# Designing a minibinder against a DUF1492 protein

The target was a DUF1492 domain-containing protein from Intestinibacter bartlettii.

Target sequence: MKELITKIVNTKAQIQKLKYKLEELEERKLTVGSRAISNMPRSSNRTDISDIFIRIEEVQEKIIDKQIELLHLEDQLEEKIAPLKSIERIVIRYRASGLEWNDIAKLVGYSARQSRRFYDEVIKKDKLII

Starting binder: QRRIRSRYRAIILVALELIRFLRRQYADNPSGKSLFKKAYRLIKRLRKKYKSGNSKDARRELVQLLRELIALASQ

Structure prediction before any mutation:
Amino acid sequence: MKELITKIVNTKAQIQKLKYKLEELEERKLTVGSRAISNMPRSSNRTDISDIFIRIEEVQEKIIDKQIELLHLEDQLEEKIAPLKSIERIVIRYRASGLEWNDIAKLVGYSARQSRRFYDEVIKKDKLII
Amino acid sequence: QRRIRSRYRAIILVALELIRFLRRQYADNPSGKSLFKKAYRLIKRLRKKYKSGNSKDARRELVQLLRELIALASQ
């Protein structure tokens, strides 16, 4: 279970990085498009626009693939946590969202230490299942 | 053809965000579990169809997925 949670957090982080890259590329597209509007005739301007569109498509394809993988991983997590107590499922889902223990505590109404205890007991029980 | 693929790519991205949002809202709802697995399989199939250029069938399947997700949200 701990490995699955780590993979979910890492996949979400990878998606966020790709989204930042996409935002950067969209800003570059606007800049190149503004040059075309201002009538700045450079032969590289047409090539730059085509390259930007290709890069945007590549990043979008990667985001889609990662989101599909994330759906699968989240389905696997829900299957593993289904027999757990309600508070344990909630803590696991927040941890898989990448939240720090202090933030989880605020959301669930327990201390950070107690929220971590719920998690640690779940991981301990999961390791005993072979 | 490129414009069509770009439009469906954007729609798939929106559908994925919607599925994940609804999963968070209905995580403990028993009627939702099979729908989310079905949504996963459908999204994978839609992605293959978009890559192959079969946009009409892909559009029909996407509309059906959205209808099923809306029905879940109406419970």

However plausible they look, the structures and binding effects here were all computed, never measured.

## The binder's helices along the target's hydrophobic stretch

The first design changed the binder's leucine 16 to glutamine and tyrosine 40 to methionine. Leu16 had rested against the target's Ile64, Gln67 and Leu71, and Tyr40 against its His72. For this variant, predicted affinity declined sharply. Met40 reached the target's Leu71, His72 and Asp75, but Gln16 kept only Gln67. A polar amide probably covered that hydrophobic surface poorly, though either substitution could have contributed.

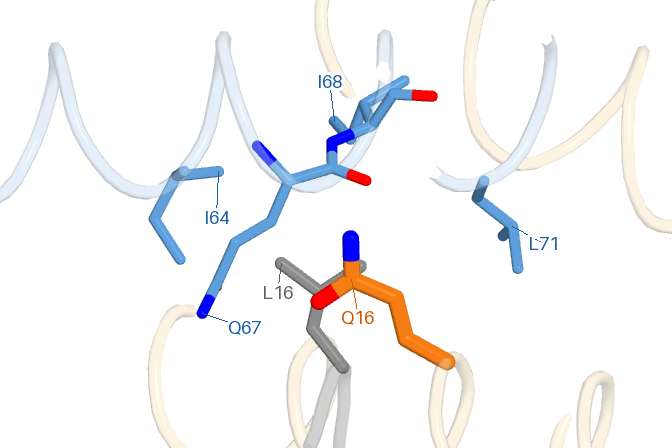
Leucine 16 to glutamine, with the old side chain gray, the new one orange and the target's Ile64, Gln67, Ile68 and Leu71 blue. Only one of the repeated predictions is pictured each time, with dashes for its possible hydrogen bonds; a bond that most other predictions lack is treated as absent in the text.

Next came arginine 9 to histidine and arginine 20 to valine. Arg9 had lain along the target's Glu57, Glu61 and Ile64, with a salt bridge to Glu61 and a hydrogen bond to Gln60. Arg20 had covered its Leu70 and Leu71 and paired with Glu74. Honestly, this mutant looked like a big step backward in the prediction. His9 still hydrogen-bonded to Glu61, but Val20 only grazed the target and both salt bridges vanished, suggesting that reach and charge mattered.

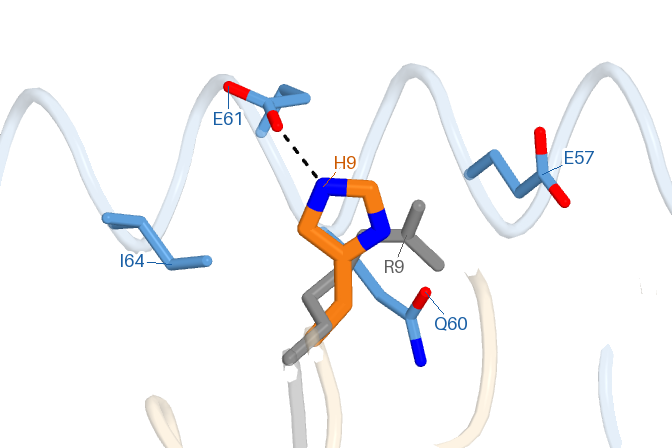
Arginine 9 to histidine, beside the target's Glu57, Gln60, Glu61 and Ile64.

Another design took arginine 9 to tyrosine and isoleucine 12 to valine. Both old residues had touched the target's Ile64, with Arg9 also bonding to Gln60 and Glu61. Binding-wise, the variant was predicted to be impaired. Val12 still met Ile64, and Tyr9 leaned on the target's Leu22, Gln60 and Ile64. The ring may not have compensated for arginine's polar bonds, and the binder's Leu13 lost its packing too.

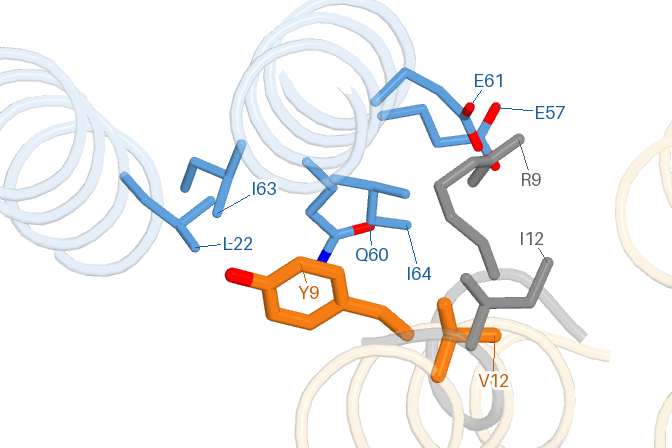
Arginine 9 to tyrosine and isoleucine 12 to valine, near the target's Leu22, Gln60, Glu61 and Ile64.

On binder helix 2, phenylalanine 36 to lysine came with tyrosine 40 to aspartate. Phe36 had no stable partner, while Tyr40 had touched the target's His72. The thing to know about this pair is that it greatly weakened the modelled interaction. Lys36 formed a salt bridge with the target's Asp75, but Asp40 sat near that same carboxylate, so repulsion and the missing ring likely outweighed the gain.

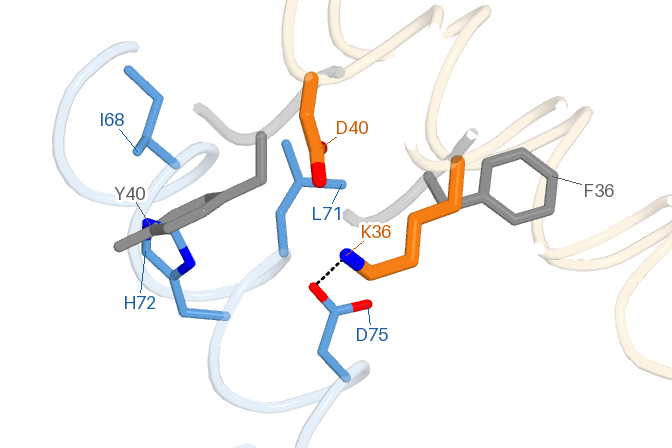
Tyrosine 40 to aspartate and phenylalanine 36 to lysine, by the target's His72 and Asp75.

Arginine 9 to alanine was then combined with leucine 16 to glutamine, replacing residues that had flanked the target's Ile64. For this variant, computed affinity fell steeply. No reliable binding arrangement emerged, plausibly because a charged anchor and central hydrophobic packing disappeared together.

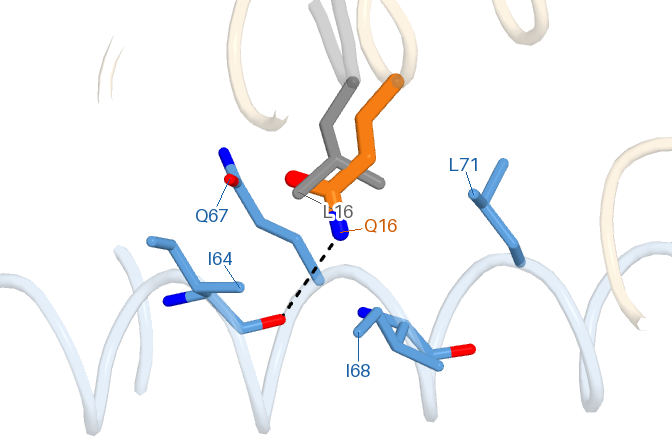
Leucine 16 to glutamine, facing the target's Ile64, Gln67, Ile68 and Leu71.

## The charged contacts and the aromatic side of helix 2

The next design carried glutamate 17 to aspartate, alanine 27 to valine, aspartate 28 to asparagine and arginine 47 to leucine. On the target, Glu17 had engaged Lys19 and Gln67, Ala27 had touched Arg93, and Asp28 had paired with Arg89 and Arg93. Arg47 had crossed Ile64 and Ile68 and paired with Glu61 and Asp65. Honestly, the mutant looked like a major predicted setback. Its placement was uncertain, and the charges removed at 28 and 47 were only suspects.

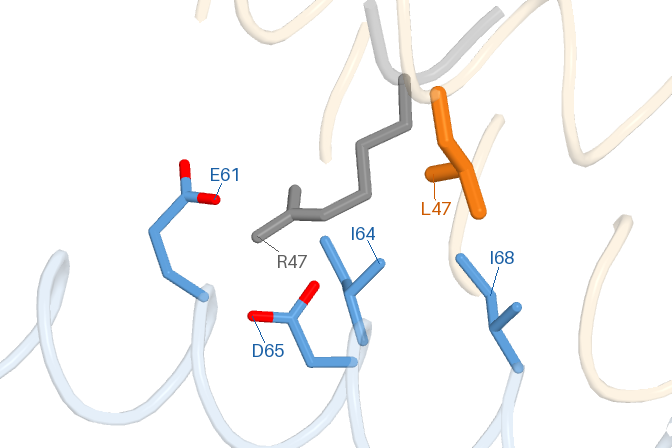
Arginine 47 to leucine, overlaid on the earlier design's pose near the target's Glu61, Ile64, Asp65 and Ile68.

Arginine 2 to leucine accompanied arginine 23 to glutamate. Arg2 had paired with the target's Glu57, and Arg23 with its Glu74 while hydrogen-bonding to the Leu71 backbone. Binding-wise, the model had this variant badly impaired. Leu2 found the target's Phe53, but Glu23 faced Glu74, probably turning an attraction into a repulsion.

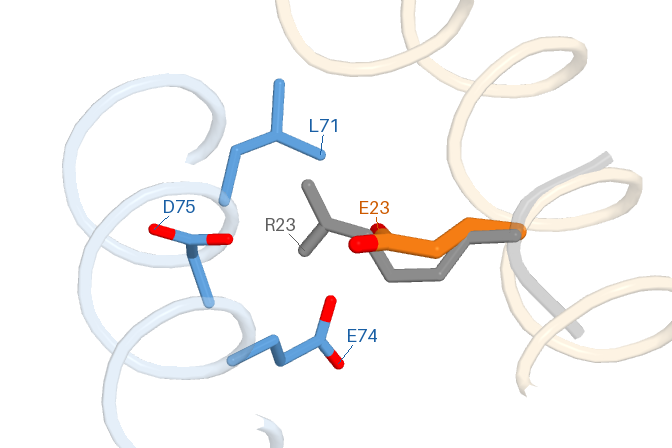
Arginine 23 to glutamate, beside the target's Leu71, Glu74 and Asp75.

Then came phenylalanine 36 to tyrosine and tyrosine 40 to phenylalanine. Phe36 had lacked a consistent contact, and Tyr40 had rested on the target's His72. The thing to know about this swap is that it strengthened the predicted interaction, making it the running best. Phe40 spread across the target's Ile68, Leu71 and His72, while Tyr36 brushed its Asp75, and the binder's Tyr50 gained a hydrogen bond to target Glu61. Without a hydroxyl, ring 40 may have settled better onto the hydrophobic surface, though neither substitution was tried alone.

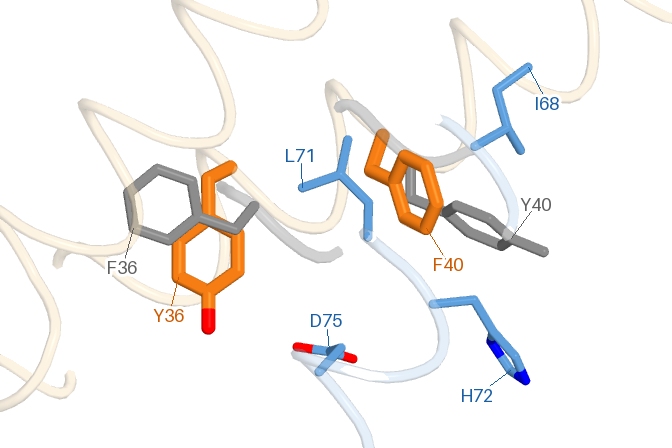
Tyrosine 40 to phenylalanine and phenylalanine 36 to tyrosine, with the target's Ile68, Leu71, His72 and Asp75.

On that background, arginines 2 and 20 went to lysine and arginines 23 and 47 to glutamine. Arg2 had touched the target's Phe53, Arg20 and Arg23 had paired with its Glu74, and Arg47 with its Glu61 and Asp65. For this variant, predicted affinity dropped heavily. The model could not settle on a complex. Lysine keeps the charge, but so much lost guanidinium hydrogen bonding may have been too costly.

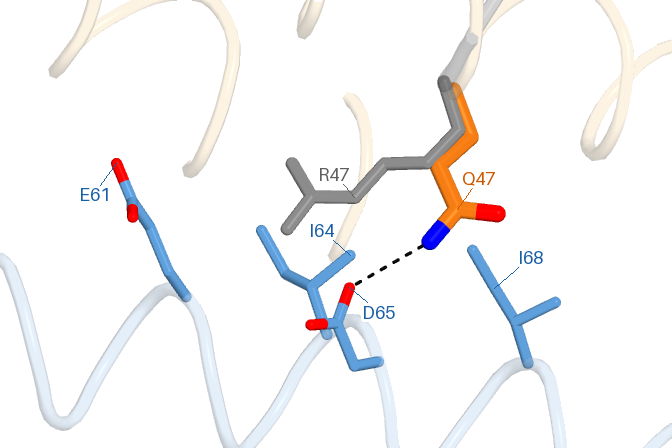
Arginine 47 to glutamine, near the target's Glu61, Ile64, Asp65 and Ile68.

Another design combined arginine 20 to threonine, arginine 23 to asparagine, phenylalanine 40 to threonine and arginine 47 to leucine. These residues had covered the target's Ile64, Ile68, Leu71 and His72 and engaged its Glu61, Asp65 and Glu74. Honestly, the mutant looked like a long step backward in computed binding. No dependable pose remained, presumably because smaller side chains stripped both packing and salt bridges.

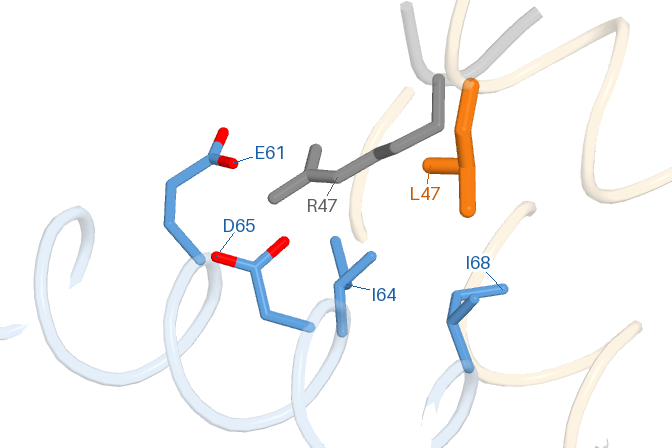
Arginine 47 to leucine, against the target's Glu61, Ile64, Asp65 and Ile68.

Next were arginine 23 to valine, alanine 27 to isoleucine, lysine 37 to asparagine and lysine 51 to alanine. Ala27 had skimmed the target's Arg93, while Arg23, Lys37 and Lys51 had paired with its Glu74, Glu79 and Asp65, respectively. Binding-wise, the variant was predicted to be severely impaired. It could not be placed confidently, perhaps because it shed positive charge opposite an acidic surface.

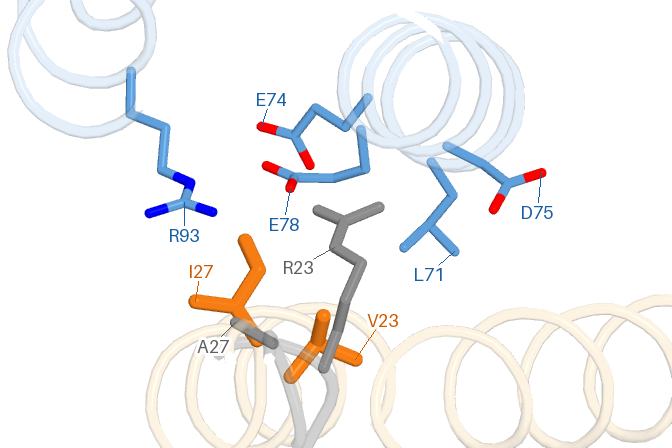
Arginine 23 to valine and alanine 27 to isoleucine, near the target's Glu74, Glu78 and Arg93.

## Packing around the target's Ile64 and Arg93

Alanine 27 to leucine was tried with arginine 47 to tyrosine. Ala27 had just reached the target's Arg93, and Arg47 had spanned its Ile64 and Ile68 while pairing with Glu61 and Asp65. The thing to know about these substitutions is that they strengthened the modelled interaction, and both entered the running best. Leu27 lay against the target's Glu78 and Arg93. Tyr47 still covered both isoleucines and hydrogen-bonded to Asp65. So position 47 did not require a charge, and a broad side chain with a polar tip apparently sufficed, although Leu27 may have supplied the gain.

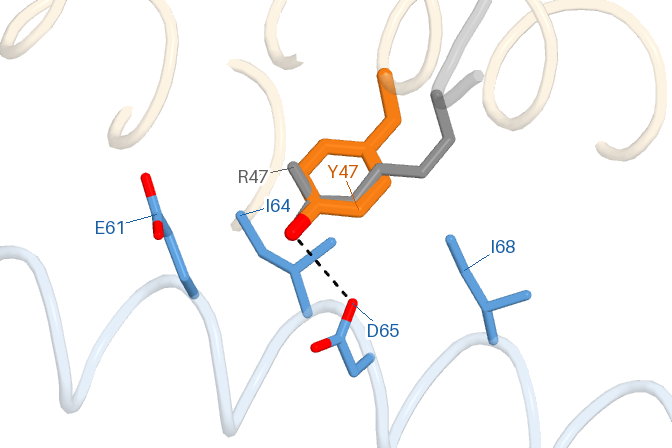
Arginine 47 to tyrosine, with the target's Glu61, Ile64, Asp65 and Ile68.

The following design changed isoleucine 12 to alanine, leucine 13 to isoleucine, glutamate 17 to aspartate and alanine 39 to asparagine. On the target, Ile12 had touched Ile64, Leu13 had met Gln60, Ile63 and Ile64, and Glu17 had bonded to Lys19 and Gln67. Ala39 had no lasting contact. For this variant, predicted affinity improved, and it became the running best. Those contacts survived, Ile13 added a backbone hydrogen bond to target Gln67, and Asn39 stayed unengaged. The binder's Arg9 regained packing on the target's Glu61 and Ile64. Helix 1 may have seated more snugly, but the contacts singled out no cause.

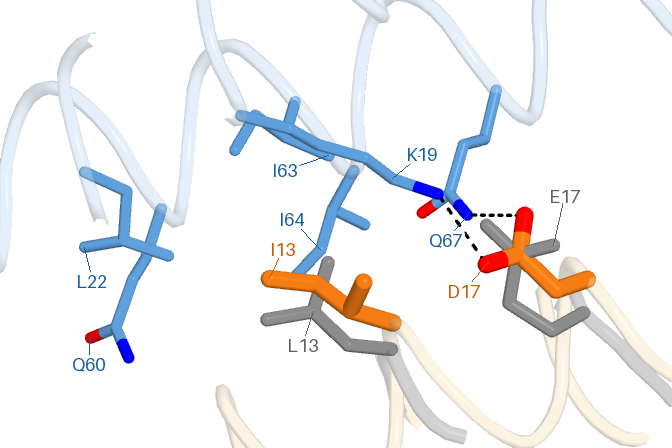
Leucine 13 to isoleucine and glutamate 17 to aspartate, near the target's Lys19, Ile63, Ile64 and Gln67.

Isoleucine 13 to methionine then came with leucine 16 to valine. Ile13 had sat on the target's Gln60, Ile63 and Ile64, and Leu16 on its Ile64, Gln67 and Ile68. Honestly, this mutant looked like a serious step backward in the model, which gave no trustworthy pose. Both replacements were hydrophobic, so shape probably mattered: valine is shorter and less helix-friendly than leucine, and methionine is more flexible than isoleucine.

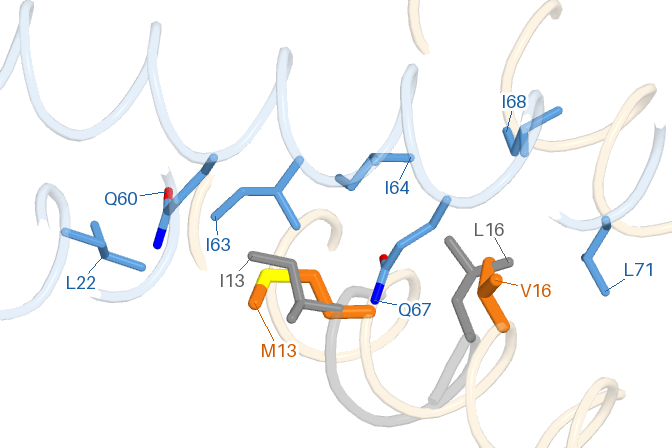
Isoleucine 13 to methionine and leucine 16 to valine, facing the target's Ile63, Ile64, Gln67 and Ile68.

## The polar rim of the interface

Another design introduced serine 6 to proline, aspartate 28 to asparagine, tyrosine 36 to tryptophan and tyrosine 47 to leucine. Ser6 had no regular partner, and Asp28 had paired with the target's Arg89 and Arg93. Tyr36 and Tyr47 had combined packing with hydrogen bonds to its Asp75 and Asp65, respectively. Binding-wise, the prediction was heavily impaired. On the target, Pro6 touched Glu57, Asn28 only hydrogen-bonded to Arg93, Trp36 grazed Asp75 and Glu78, and Leu47 kept just Ile68. Lost polar bonds likely hurt, and proline may have disturbed helix 1.

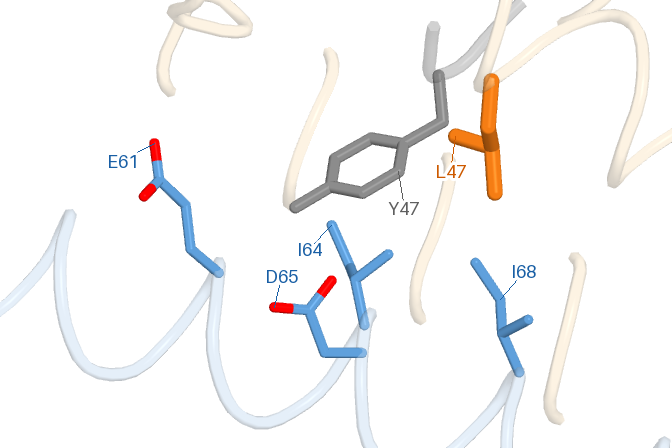
Tyrosine 47 to leucine, beside the target's Glu61, Ile64, Asp65 and Ile68.

Arginine 20 to aspartate was paired with aspartate 28 to glutamine. Arg20 had lain against the target's Lys12, Leu70 and Leu71 and bridged to Glu74, while Asp28 had held its Arg89 and Arg93. The thing to know about this combination is that it drastically weakened the computed interaction. The binder's position became unclear. An acid might have suited target Lys12, but repulsion from Glu74 and the lost salt bridges presumably counted for more.

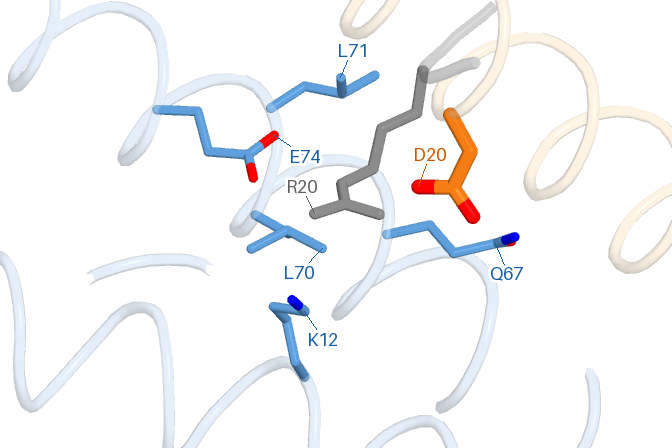
Arginine 20 to aspartate, superimposed on the earlier design's pose by the target's Lys12, Leu70, Leu71 and Glu74.

Arginine 23 to lysine came with phenylalanine 40 to glutamate, tyrosine 47 to phenylalanine and lysine 51 to leucine. On the target, Arg23 had paired with Glu74 and Asp75, Phe40 had covered Ile68, Leu71 and His72, Tyr47 had met Ile64, Ile68 and Asp65, and Lys51 had paired with Glu61. For this variant, predicted affinity declined greatly. Lys23 kept only Asp75, which Glu40 approached with a like charge. Phe47 lost stable contact, and Leu51 merely brushed Ile64. Helix 2 seemed to have lost much of its grip.

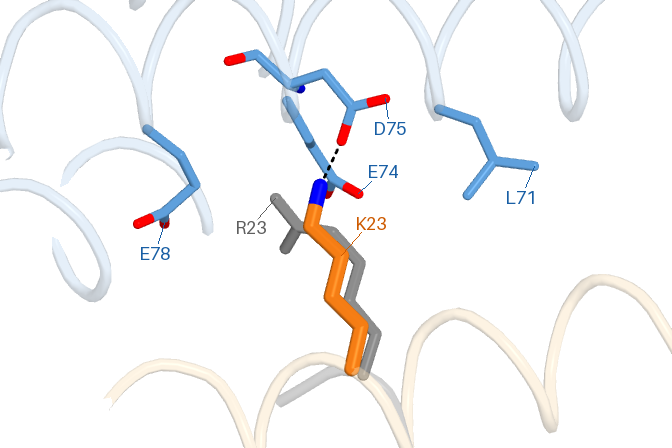
Arginine 23 to lysine, near the target's Leu71, Glu74, Asp75 and Glu78.

## What the target wants from a binder

The best design overall carried Ala12, Ile13, Asp17, Leu27, Tyr36, Asn39, Phe40 and Tyr47. It was predicted to bind far better than the starting binder, with a confidently modelled interface.

Final binder: QRRIRSRYRAIAIVALDLIRFLRRQYLDNPSGKSLYKKNFRLIKRLYKKYKSGNSKDARRELVQLLRELIALASQ

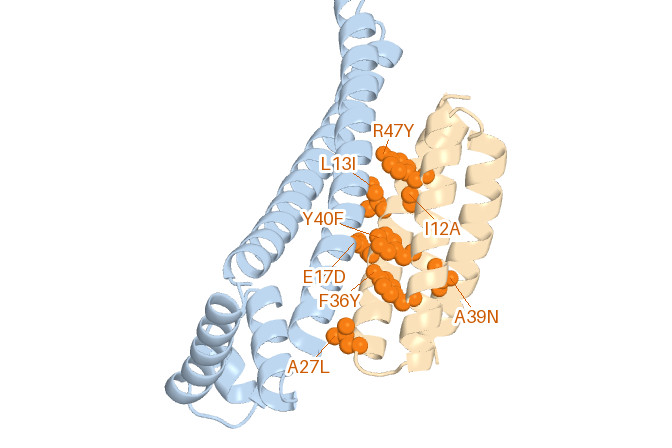
The final complex, with the target pale blue, the binder pale orange and side chains that differ from the start as orange spheres.

The predictions favored well-fitted hydrophobic cover over the target's Ile63, Ile64, Ile68 and Leu71, supplied by the binder's Ile13, Leu16 and Phe40, with a small residue sufficing at 12. Tyrosines at binder positions 36 and 47 combined packing with hydrogen bonds to the target's Asp75 and Asp65, and Leu27 rested on its Glu78 and Arg93.

Around that core, they favored complementary polar groups: binder Arg9 by the target's Gln60 and Glu61, Arg20 and Arg23 by its Glu74, an acid at 17 for its Lys19, and Asp28 for its Arg89 and Arg93. They disfavored designs with acids at binder positions 20, 23 or 40, glutamine or valine at 16, leucine at 47, a neutral residue at 28, or replacements for arginines 9, 20 and 23. Since every design changed several residues, these preferences remain inferences from combinations.